User: What stands out at this binding site is a phenylalanine in a loop, close to helices rich in arginine and small residues. The protein is a bacterial carboxymuconolactone decarboxylase family member, and an 80-residue minibinder is the starting point.

Target sequence: MKDLHQKGRDVVGELIPDGKARLDKIFEVAPGLEELAVGVVYGHLRSRPALDARTREAAAISAIIASGGAGTPIRVHTRTGLSSGLAPAEITEIVTEAAAFSGFPRGDGPRTHQGGVRGSWRARAARSGAA

Starting binder sequence: SSEFEKRKERFLRIGAHVMLALVEAGALKKYNTKEIKEAAEKVLENPNEETLSNFEKLYEKTRPDEEKRLKISEAAKELQ

Computed backbone of the complex, before any changes:
Amino acid sequence: MKDLHQKGRDVVGELIPDGKARLDKIFEVAPGLEELAVGVVYGHLRSRPALDARTREAAAISAIIASGGAGTPIRVHTRTGLSSGLAPAEITEIVTEAAAFSGFPRGDGPRTHQGGVRGSWRARAARSGAA
Amino acid sequence: SSEFEKRKERFLRIGAHVMLALVEAGALKKYNTKEIKEAAEKVLENPNEETLSNFEKLYEKTRPDEEKRLKISEAAKELQ
């Protein structure tokens, strides 16, 4: 029986041309973390029956956007989304939806006390009805 | 710049990554993929008012408008 990591790498290879080689380049600094992450996402989670592949890719894209991610993870999941049955228009709509719900910065920067300074004076004036 | 402008820039950069992946996958056959690819690359290399505006115009041309999406959805439902 293949371990979860090998199953995960096989799934990536089916979803993305050169997928295994791309994983190797992305994670060459931390191969142990690559093995665990790929095994969890593609080896285990993708095999669970409660969600279909399309829904899992929509959730993955949304989570990446919500966590502030861009670049390679978005490109990867656009490709795996297509391979999982998402149309291009569905992918762009998922991105739009996720960005709208998660595009606002968290107030964790200068908010050091009970939501004190949440940005500039202009942001505070706007909330008080300046326009 | 304003917080809205920062979010718009972020969205357009995400959109550029999506468009590059769609072009690479051959999923945008109806469009000038060279032009879209180049505009997306310019946004990612140097996101400024000019590159963002140019990409946004091309991005909007690639989206089906809401009216077309609604008509397709309604037609699909009537076949049920």

How does the binder meet that phenylalanine?

Advisor: Mostly through one residue. The loop phenylalanine is the target's Phe104, and the binder's Arg7 lies against it while hydrogen-bonding to the backbone of the target's Gly103. Arg7 belongs to the binder's first helix, which makes most of the interface. Further along, Ile14 sits on Ile65 and Ile74, His17 hydrogen-bonds to Arg75, and Leu22 meets Thr78, Leu82 and Pro88. The third helix adds a salt bridge from Arg63 to Glu93.

Structures and outcomes here are all computed by a prediction model; no assay has measured them, so real binding remains unknown. Each candidate is compared with the reference, the best design so far.

User: The first candidate combines Arg7Trp, Ala21Asp and Arg63Lys. How does it fare?

Advisor: It is predicted to be strongly deleterious, so the starting design stays the reference. Arg7 held Gly103 and Phe104, Ala21 lay against Arg75 and Thr78, and Arg63 paired with Glu93. The model can't place the new binder reliably, so no new contacts can be read. Trp7 can stack on an aromatic ring but lacks arginine's charge, which may matter; the three swaps can't be separated.

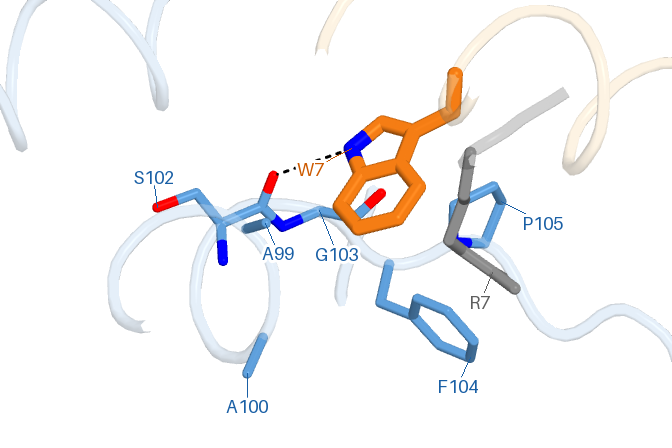
Arg7Trp near the target's Gly103 and Phe104, with the old side chain gray, the new one orange and the target's residues blue. Throughout, dashed lines are the polar contacts of just the one model drawn; the text counts only contacts that most of the models share.

User: Next is Glu24Val, late in the first helix. What does the swap do?

Advisor: A large predicted loss; the reference holds. Glu24 has only faint contact with the target's Arg22 and Arg79, and the valine version gets no dependable placement. Valine gives up a negative charge near two arginines, a likely but unproven reason for so large a drop.

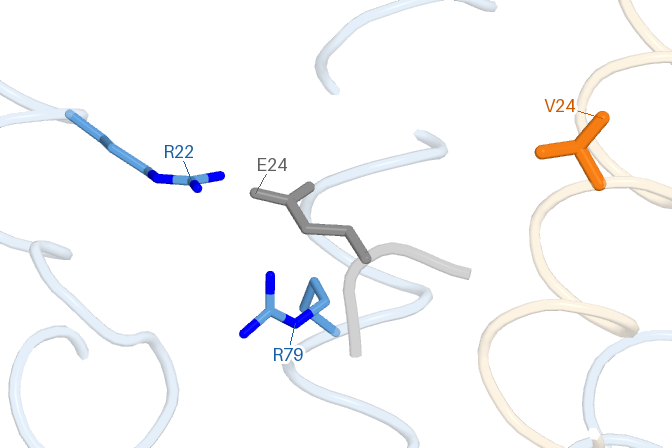
Glu24Val laid onto the earlier design's pose, near the target's Arg22 and Arg79.

User: And Ala25Leu, one residue further on?

Advisor: This candidate is inferior by the score, and it is set aside. Ala25 rests on the target's Arg79. With leucine the predicted placement is again unreliable, so the contacts can't show why. The larger side chain may simply not fit.

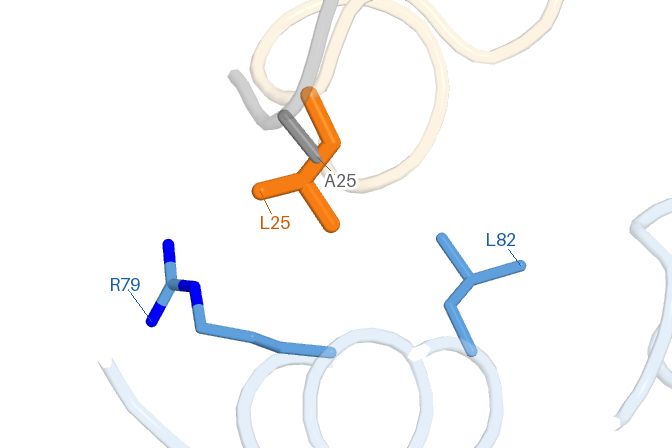
Ala25Leu near the target's Arg79 and Leu82.

User: What about a pair in the first helix, Arg10Lys with Ile14Val?

Advisor: Predicted to be neutral, so the reference is unchanged. Arg10 loses its hydrogen bond to the backbone of Ile65, and Lys10 finds no steady partner. Val14 keeps Ile65 and Ile74 and adds Val95 as the pose shifts. One contact lost and one gained may roughly cancel, though the pair doesn't show each swap's share.

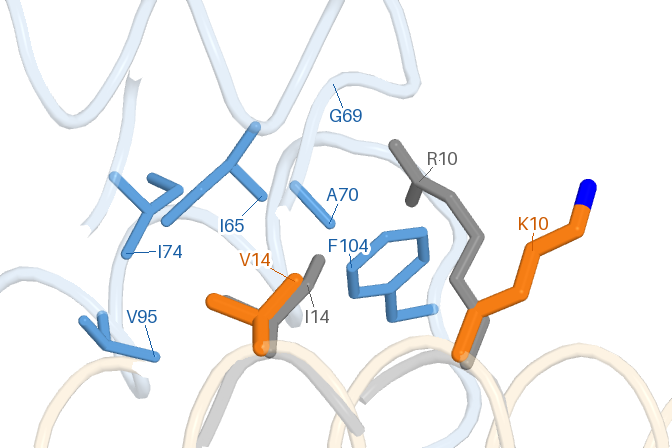
Ile14Val and Arg10Lys, with the old binder laid onto the new pose, near the target's Ile65, Ile74 and Val95.

User: Gly15Leu comes next, also in the first helix. Better or worse?

Advisor: It is expected to enhance affinity, and it becomes the new reference. Gly15 has no side chain to offer and touches nothing steadily. Leu15 reaches the target's Thr92 and Val95, and in the shifted pose Ile14 meets Val95 too. The added nonpolar surface against Val95 is a reasonable explanation.

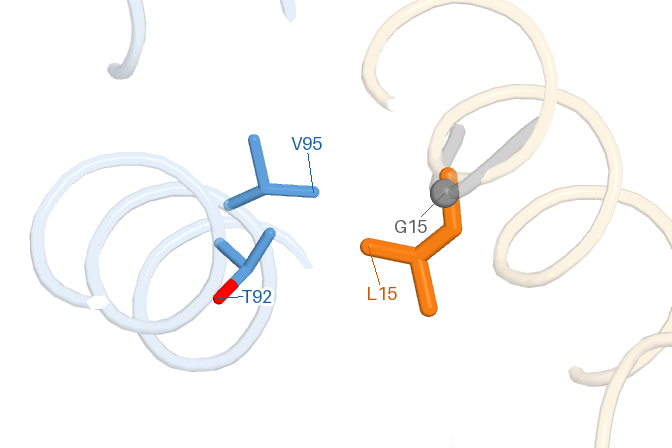
Gly15Leu near the target's Thr92 and Val95.

User: With Leu15 in place, how does Ala25Asp do?

Advisor: It is expected to reduce affinity, and the reference stays put. That is instructive, because Asp25 does form a salt bridge with Arg79 and also contacts Leu82, while Arg7 regains Phe104 in a shifted pose. More contacts don't mean a better prediction here. Placing a charge against nonpolar Leu82 may be part of the cost.

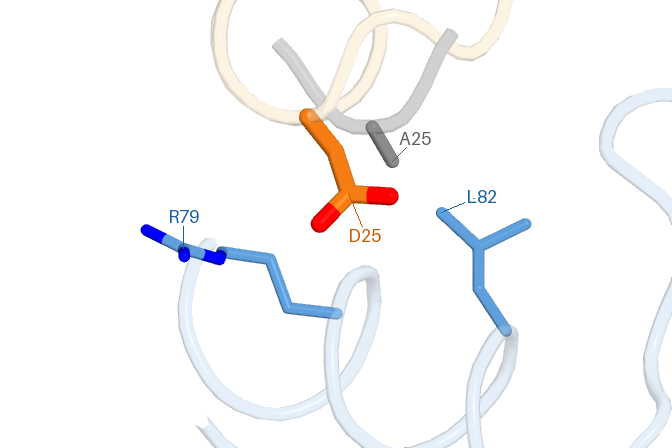
Ala25Asp near the target's Arg79 and Leu82.

User: Now Phe11Arg, a greasy ring traded for a charged chain. What happens?

Advisor: Roughly nothing: the swap is predicted to be neutral and isn't carried forward. Phe11 covers Val95, Thr96 and Ala99, whereas Arg11 keeps only Ala99 as the pose shifts. Arginine's long chain is partly nonpolar, which may help it stand in for the ring.

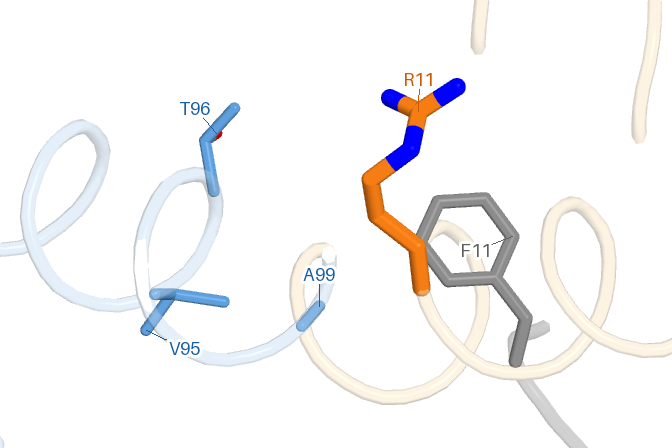
Phe11Arg near the target's Val95, Thr96 and Ala99.

User: The next candidate joins Phe4Glu, Phe11Leu and His17Asn, all in the first helix. Any change?

Advisor: No clear one; it scores about level with the reference, which remains. Position 4 has no steady target contact before or after. Leu11 only grazes the three residues Phe11 covered. Asn17 keeps the hydrogen bond to Arg75 and the contact with Gly71, and adds Ile74. Asparagine, like histidine, is polar and can hydrogen-bond, which may be why that contact survives.

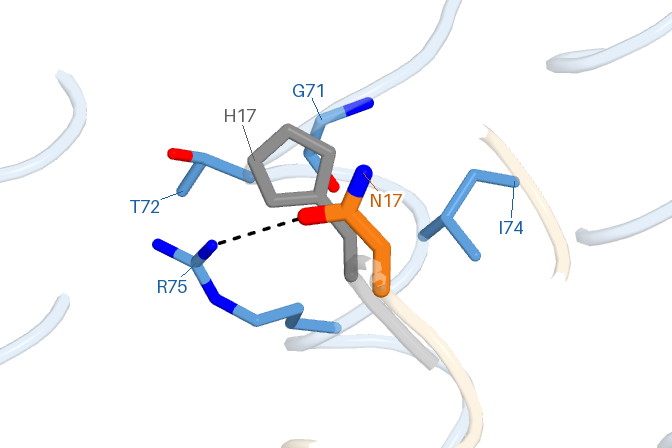
His17Asn, with the old binder laid onto the new pose, near the target's Gly71, Ile74 and Arg75.

User: Phe11Arg returns, this time with Leu20Ile and Arg63Met. Does the combination matter?

Advisor: It is superior by the score and becomes the reference. Arg11 now lies on Thr96 and Ala99, and Ile20 keeps leucine's contact with Arg75. On the third helix, Arg63 had only a faint contact with Glu93, while Met63 settles on Ala89. Leu28, in the loop after the first helix, gains Pro88. Phe11Arg alone was neutral, so the gain probably needs more than that swap, perhaps methionine's nonpolar contact. Nothing isolates it.

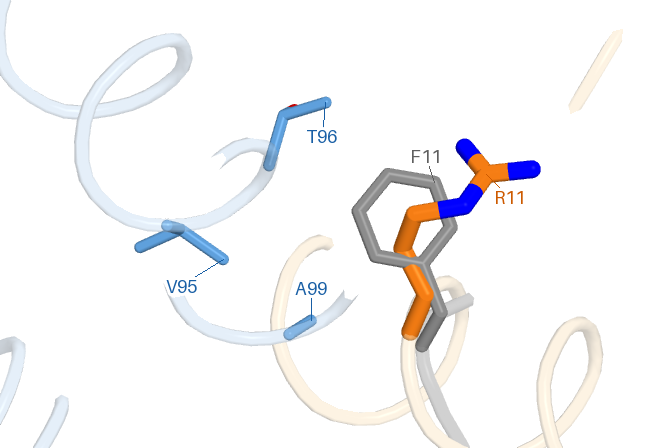
Phe11Arg near the target's Val95, Thr96 and Ala99.

User: What if position 11 flips charge, Arg11Glu, alongside Glu66Arg and Glu67Asn on the third helix?

Advisor: The prediction is neutral, and the reference is kept. Glu11 still touches Thr96 and Ala99 and adds a hydrogen bond to Thr96. Positions 66 and 67 have no steady target contact in either version. Thr96 and Ala99 are uncharged, which may be why either sign is tolerated next to them.

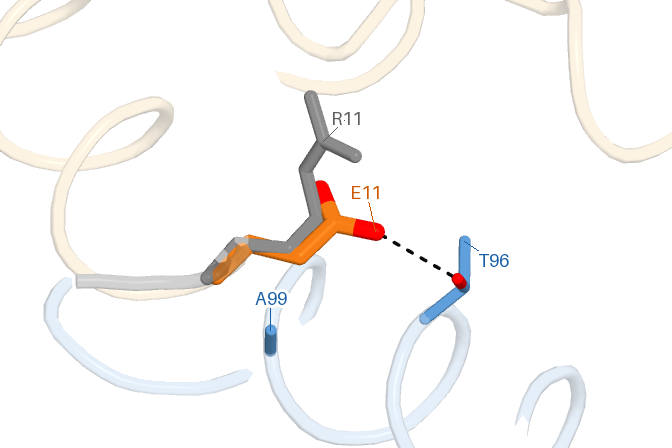
Arg11Glu near the target's Thr96 and Ala99.

User: Leu15Gly undoes an earlier change. What does that cost?

Advisor: A great deal: a large predicted loss, so Leu15 stays in the reference. The contacts with Thr92 and Val95 vanish, and glycine puts nothing in their place. This mirrors the gain from Gly15Leu and strengthens the inference that nonpolar bulk is useful here.

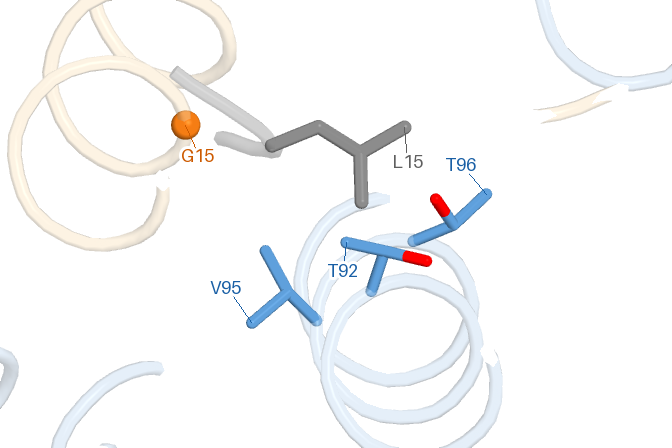
Leu15Gly near the target's Thr92 and Val95.

User: Thr62Ile and Pro64Ala sit on either side of Met63 in the third helix. What do they do?

Advisor: Together they are predicted to be beneficial, and this candidate becomes the reference. Neither position touches the target steadily before or after, but Met63 between them gains Thr92. Alanine suits a helix better than proline does, so a steadier helix is one possible reason. The contacts don't settle it, and the two swaps weren't separated.

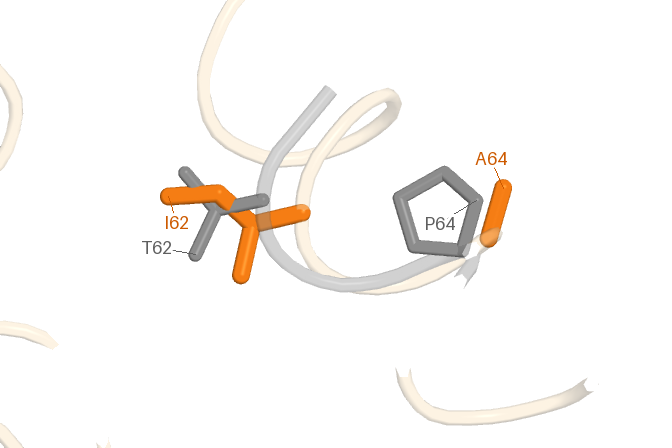
Thr62Ile and Pro64Ala, with the old binder laid onto the new pose and no target residue close enough to be drawn.

User: Back on the first helix, how does Leu22Met compare?

Advisor: It is about even with the reference, which isn't replaced. Leu22 contacts Thr78, Leu82 and Pro88; Met22 keeps Thr78 and Pro88 but exchanges Leu82 for Ile91. Met63 also picks up Pro88. One nonpolar side chain replaces another, so a flat result is unsurprising.

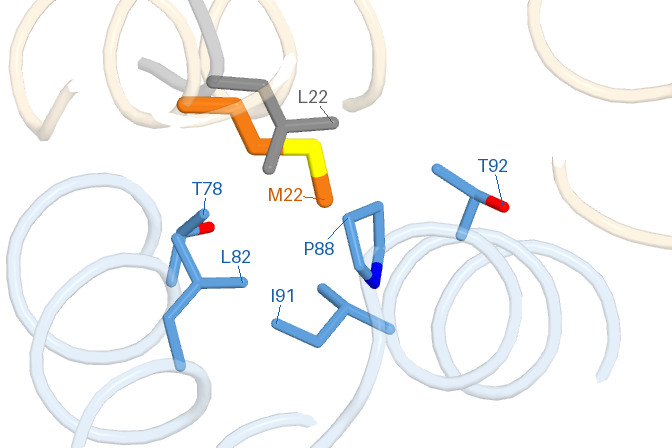
Leu22Met near the target's Thr78, Leu82, Pro88 and Ile91.

User: Next, Lys6Arg, Ala25Ser and Ala76Ser together?

Advisor: Neutral by prediction, and the reference carries on. Lys6 lies against Phe104, a contact Arg6 doesn't hold steadily. Ser25 keeps alanine's light touch on Arg79 and Leu82, and position 76, in the third helix, is away from the target throughout. Serine is nearly as small as alanine, which may explain why position 25 accepts it here.

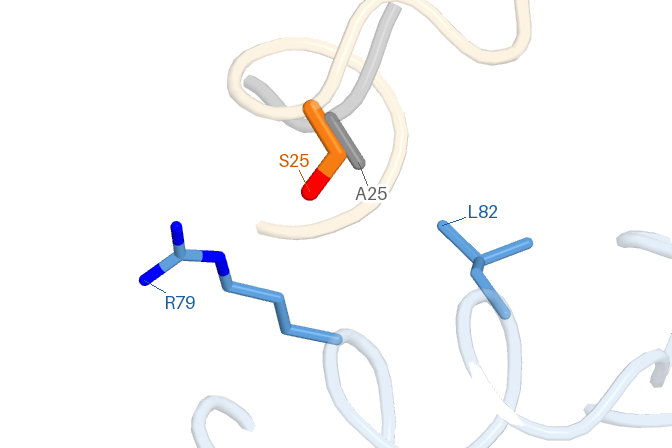
Ala25Ser, with the old binder laid onto the new pose, near the target's Arg79 and Leu82.

User: And Lys6Arg by itself?

Advisor: Still no predicted difference, so Lys6 remains. The contact with Phe104 is lost again, yet the ranking hardly moves. Both side chains are positively charged, and the lysine's contact seems to contribute little.

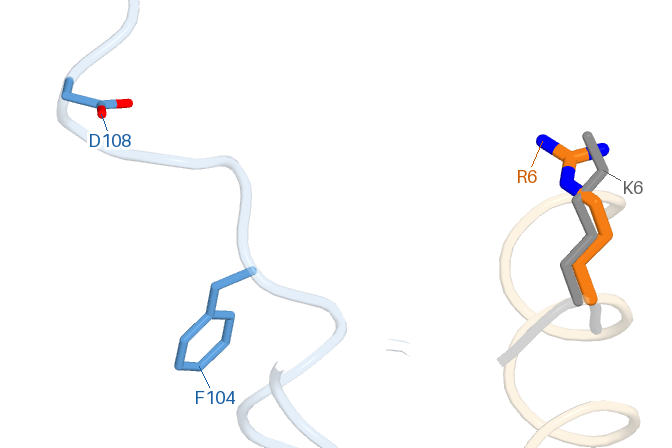
Lys6Arg near the target's Phe104 and Asp108.

User: Leu28Ile and Leu70Glu change the loop and the third helix. What is the outcome?

Advisor: A predicted loss, leaving the reference as it was. Ile28 keeps Pro88. Leu70 lies against Glu90, but Glu70 only brushes Ala87 and Ala89. Arg7 regains Gly103, including the backbone hydrogen bond, without rescuing the score. Adding a negative charge near Glu90 is a plausible cause, though the swaps came as a pair.

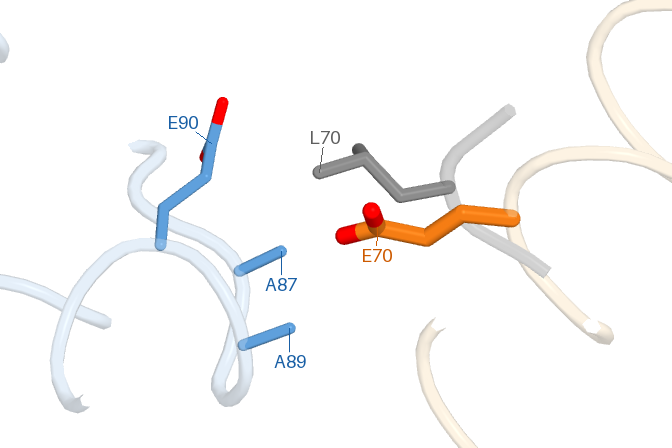
Leu70Glu near the target's Ala87, Ala89 and Glu90.

User: Glu24Gln keeps the shape but drops the charge. Does that hurt?

Advisor: Not noticeably; the swap is predicted to be neutral, and Glu24 is retained. In the current reference Glu24 forms a salt bridge with Arg79. Gln24 has only slight contact there, and Leu28 loses Pro88. Since valine was far worse and glutamine is not, a polar side chain may matter more here than a full charge.

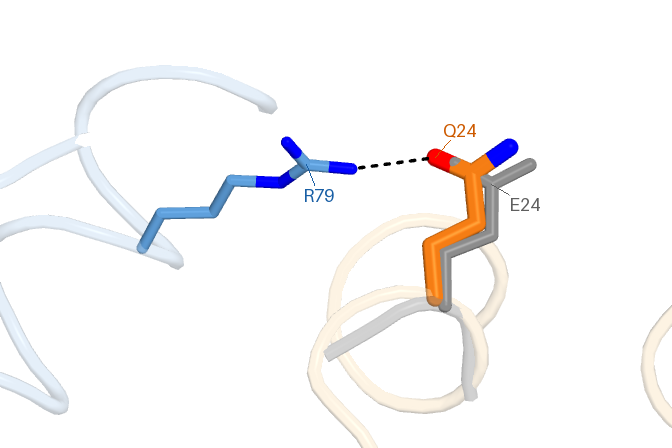
Glu24Gln near the target's Arg79.

User: Leu22Met reappears with Arg13Tyr. Does the tyrosine add anything?

Advisor: Contacts, but no clear predicted gain; the reference stands. Arg13 touches nothing steadily, while Tyr13 meets the target's Trp121 and Ala125, and Arg10 reaches Trp121 as well. Met22 again exchanges Leu82 for Ile91. The contacts don't explain why the new aromatic surface brings no advantage.

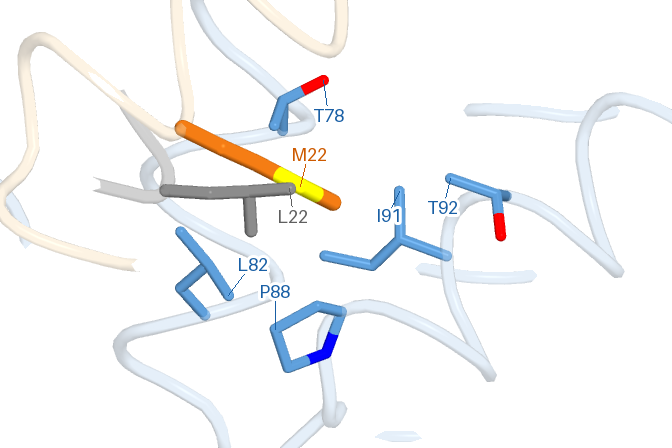
Leu22Met near the target's Thr78, Leu82, Pro88 and Ile91.

User: What about Glu3His, near the start of the first helix?

Advisor: Predicted neutral, so Glu3 stays. It makes only marginal contact with Phe104 and Arg111, and His3 makes none that lasts. So weak a contact probably had little to lose.

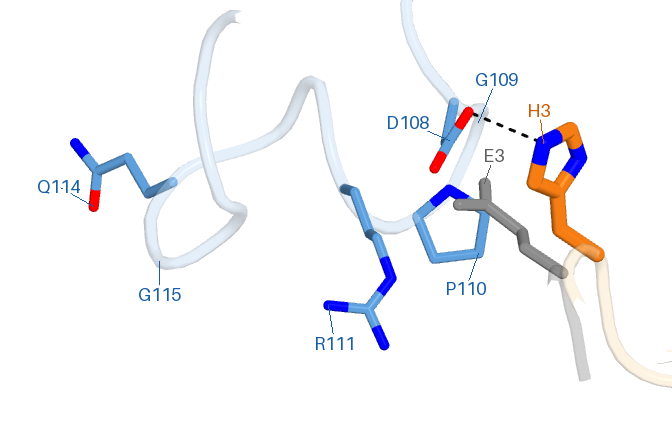
Glu3His near the target's Asp108 and Arg111.

User: Which design comes out on top?

Advisor: The reference set by Thr62Ile and Pro64Ala, which also carries Gly15Leu, Phe11Arg, Leu20Ile and Arg63Met. It is predicted to be far superior to the starting design, with a confidently modelled interface.

Final binder sequence: SSEFEKRKERRLRILAHVMIALVEAGALKKYNTKEIKEAAEKVLENPNEETLSNFEKLYEKIMADEEKRLKISEAAKELQ

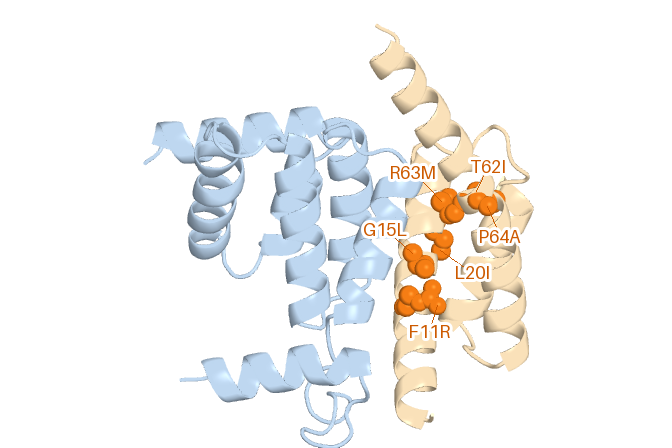
The whole final complex, with the target pale blue, the binder pale orange and the side chains that differ from the start as orange spheres.

User: So what does this target want from a binder?

Advisor: The predictions favor a first helix with nonpolar side chains facing the target's helices. Position 15 is the clearest case: leucine against Thr92 and Val95 helps, and glycine there costs heavily. Ile14 supports it, though valine may serve. Position 22 wants a nonpolar chain, leucine or methionine, near Thr78 and Pro88.

Around Arg79, position 24 should stay polar: glutamate or glutamine, not valine. Position 25 should stay small, since leucine and aspartate both lose, even though aspartate forms a salt bridge. At position 17, a hydrogen-bonding side chain suits Arg75. Position 11 is permissive, and position 6 accepts lysine or arginine. Near Phe104 and Gly103, keeping Arg7 is the cautious choice, because its only replacement failed in a group.

On the third helix, Met63 against Ala89 and Thr92 and Leu70 beside Glu90 look favorable, but both were tested only alongside other swaps. Avoid adding negative charge near Glu90 and Glu93; Glu67 already sits near Glu93, though changing it within a group brought no clear gain. Above all, don't just count contacts: several candidates gain them without any predicted gain in affinity.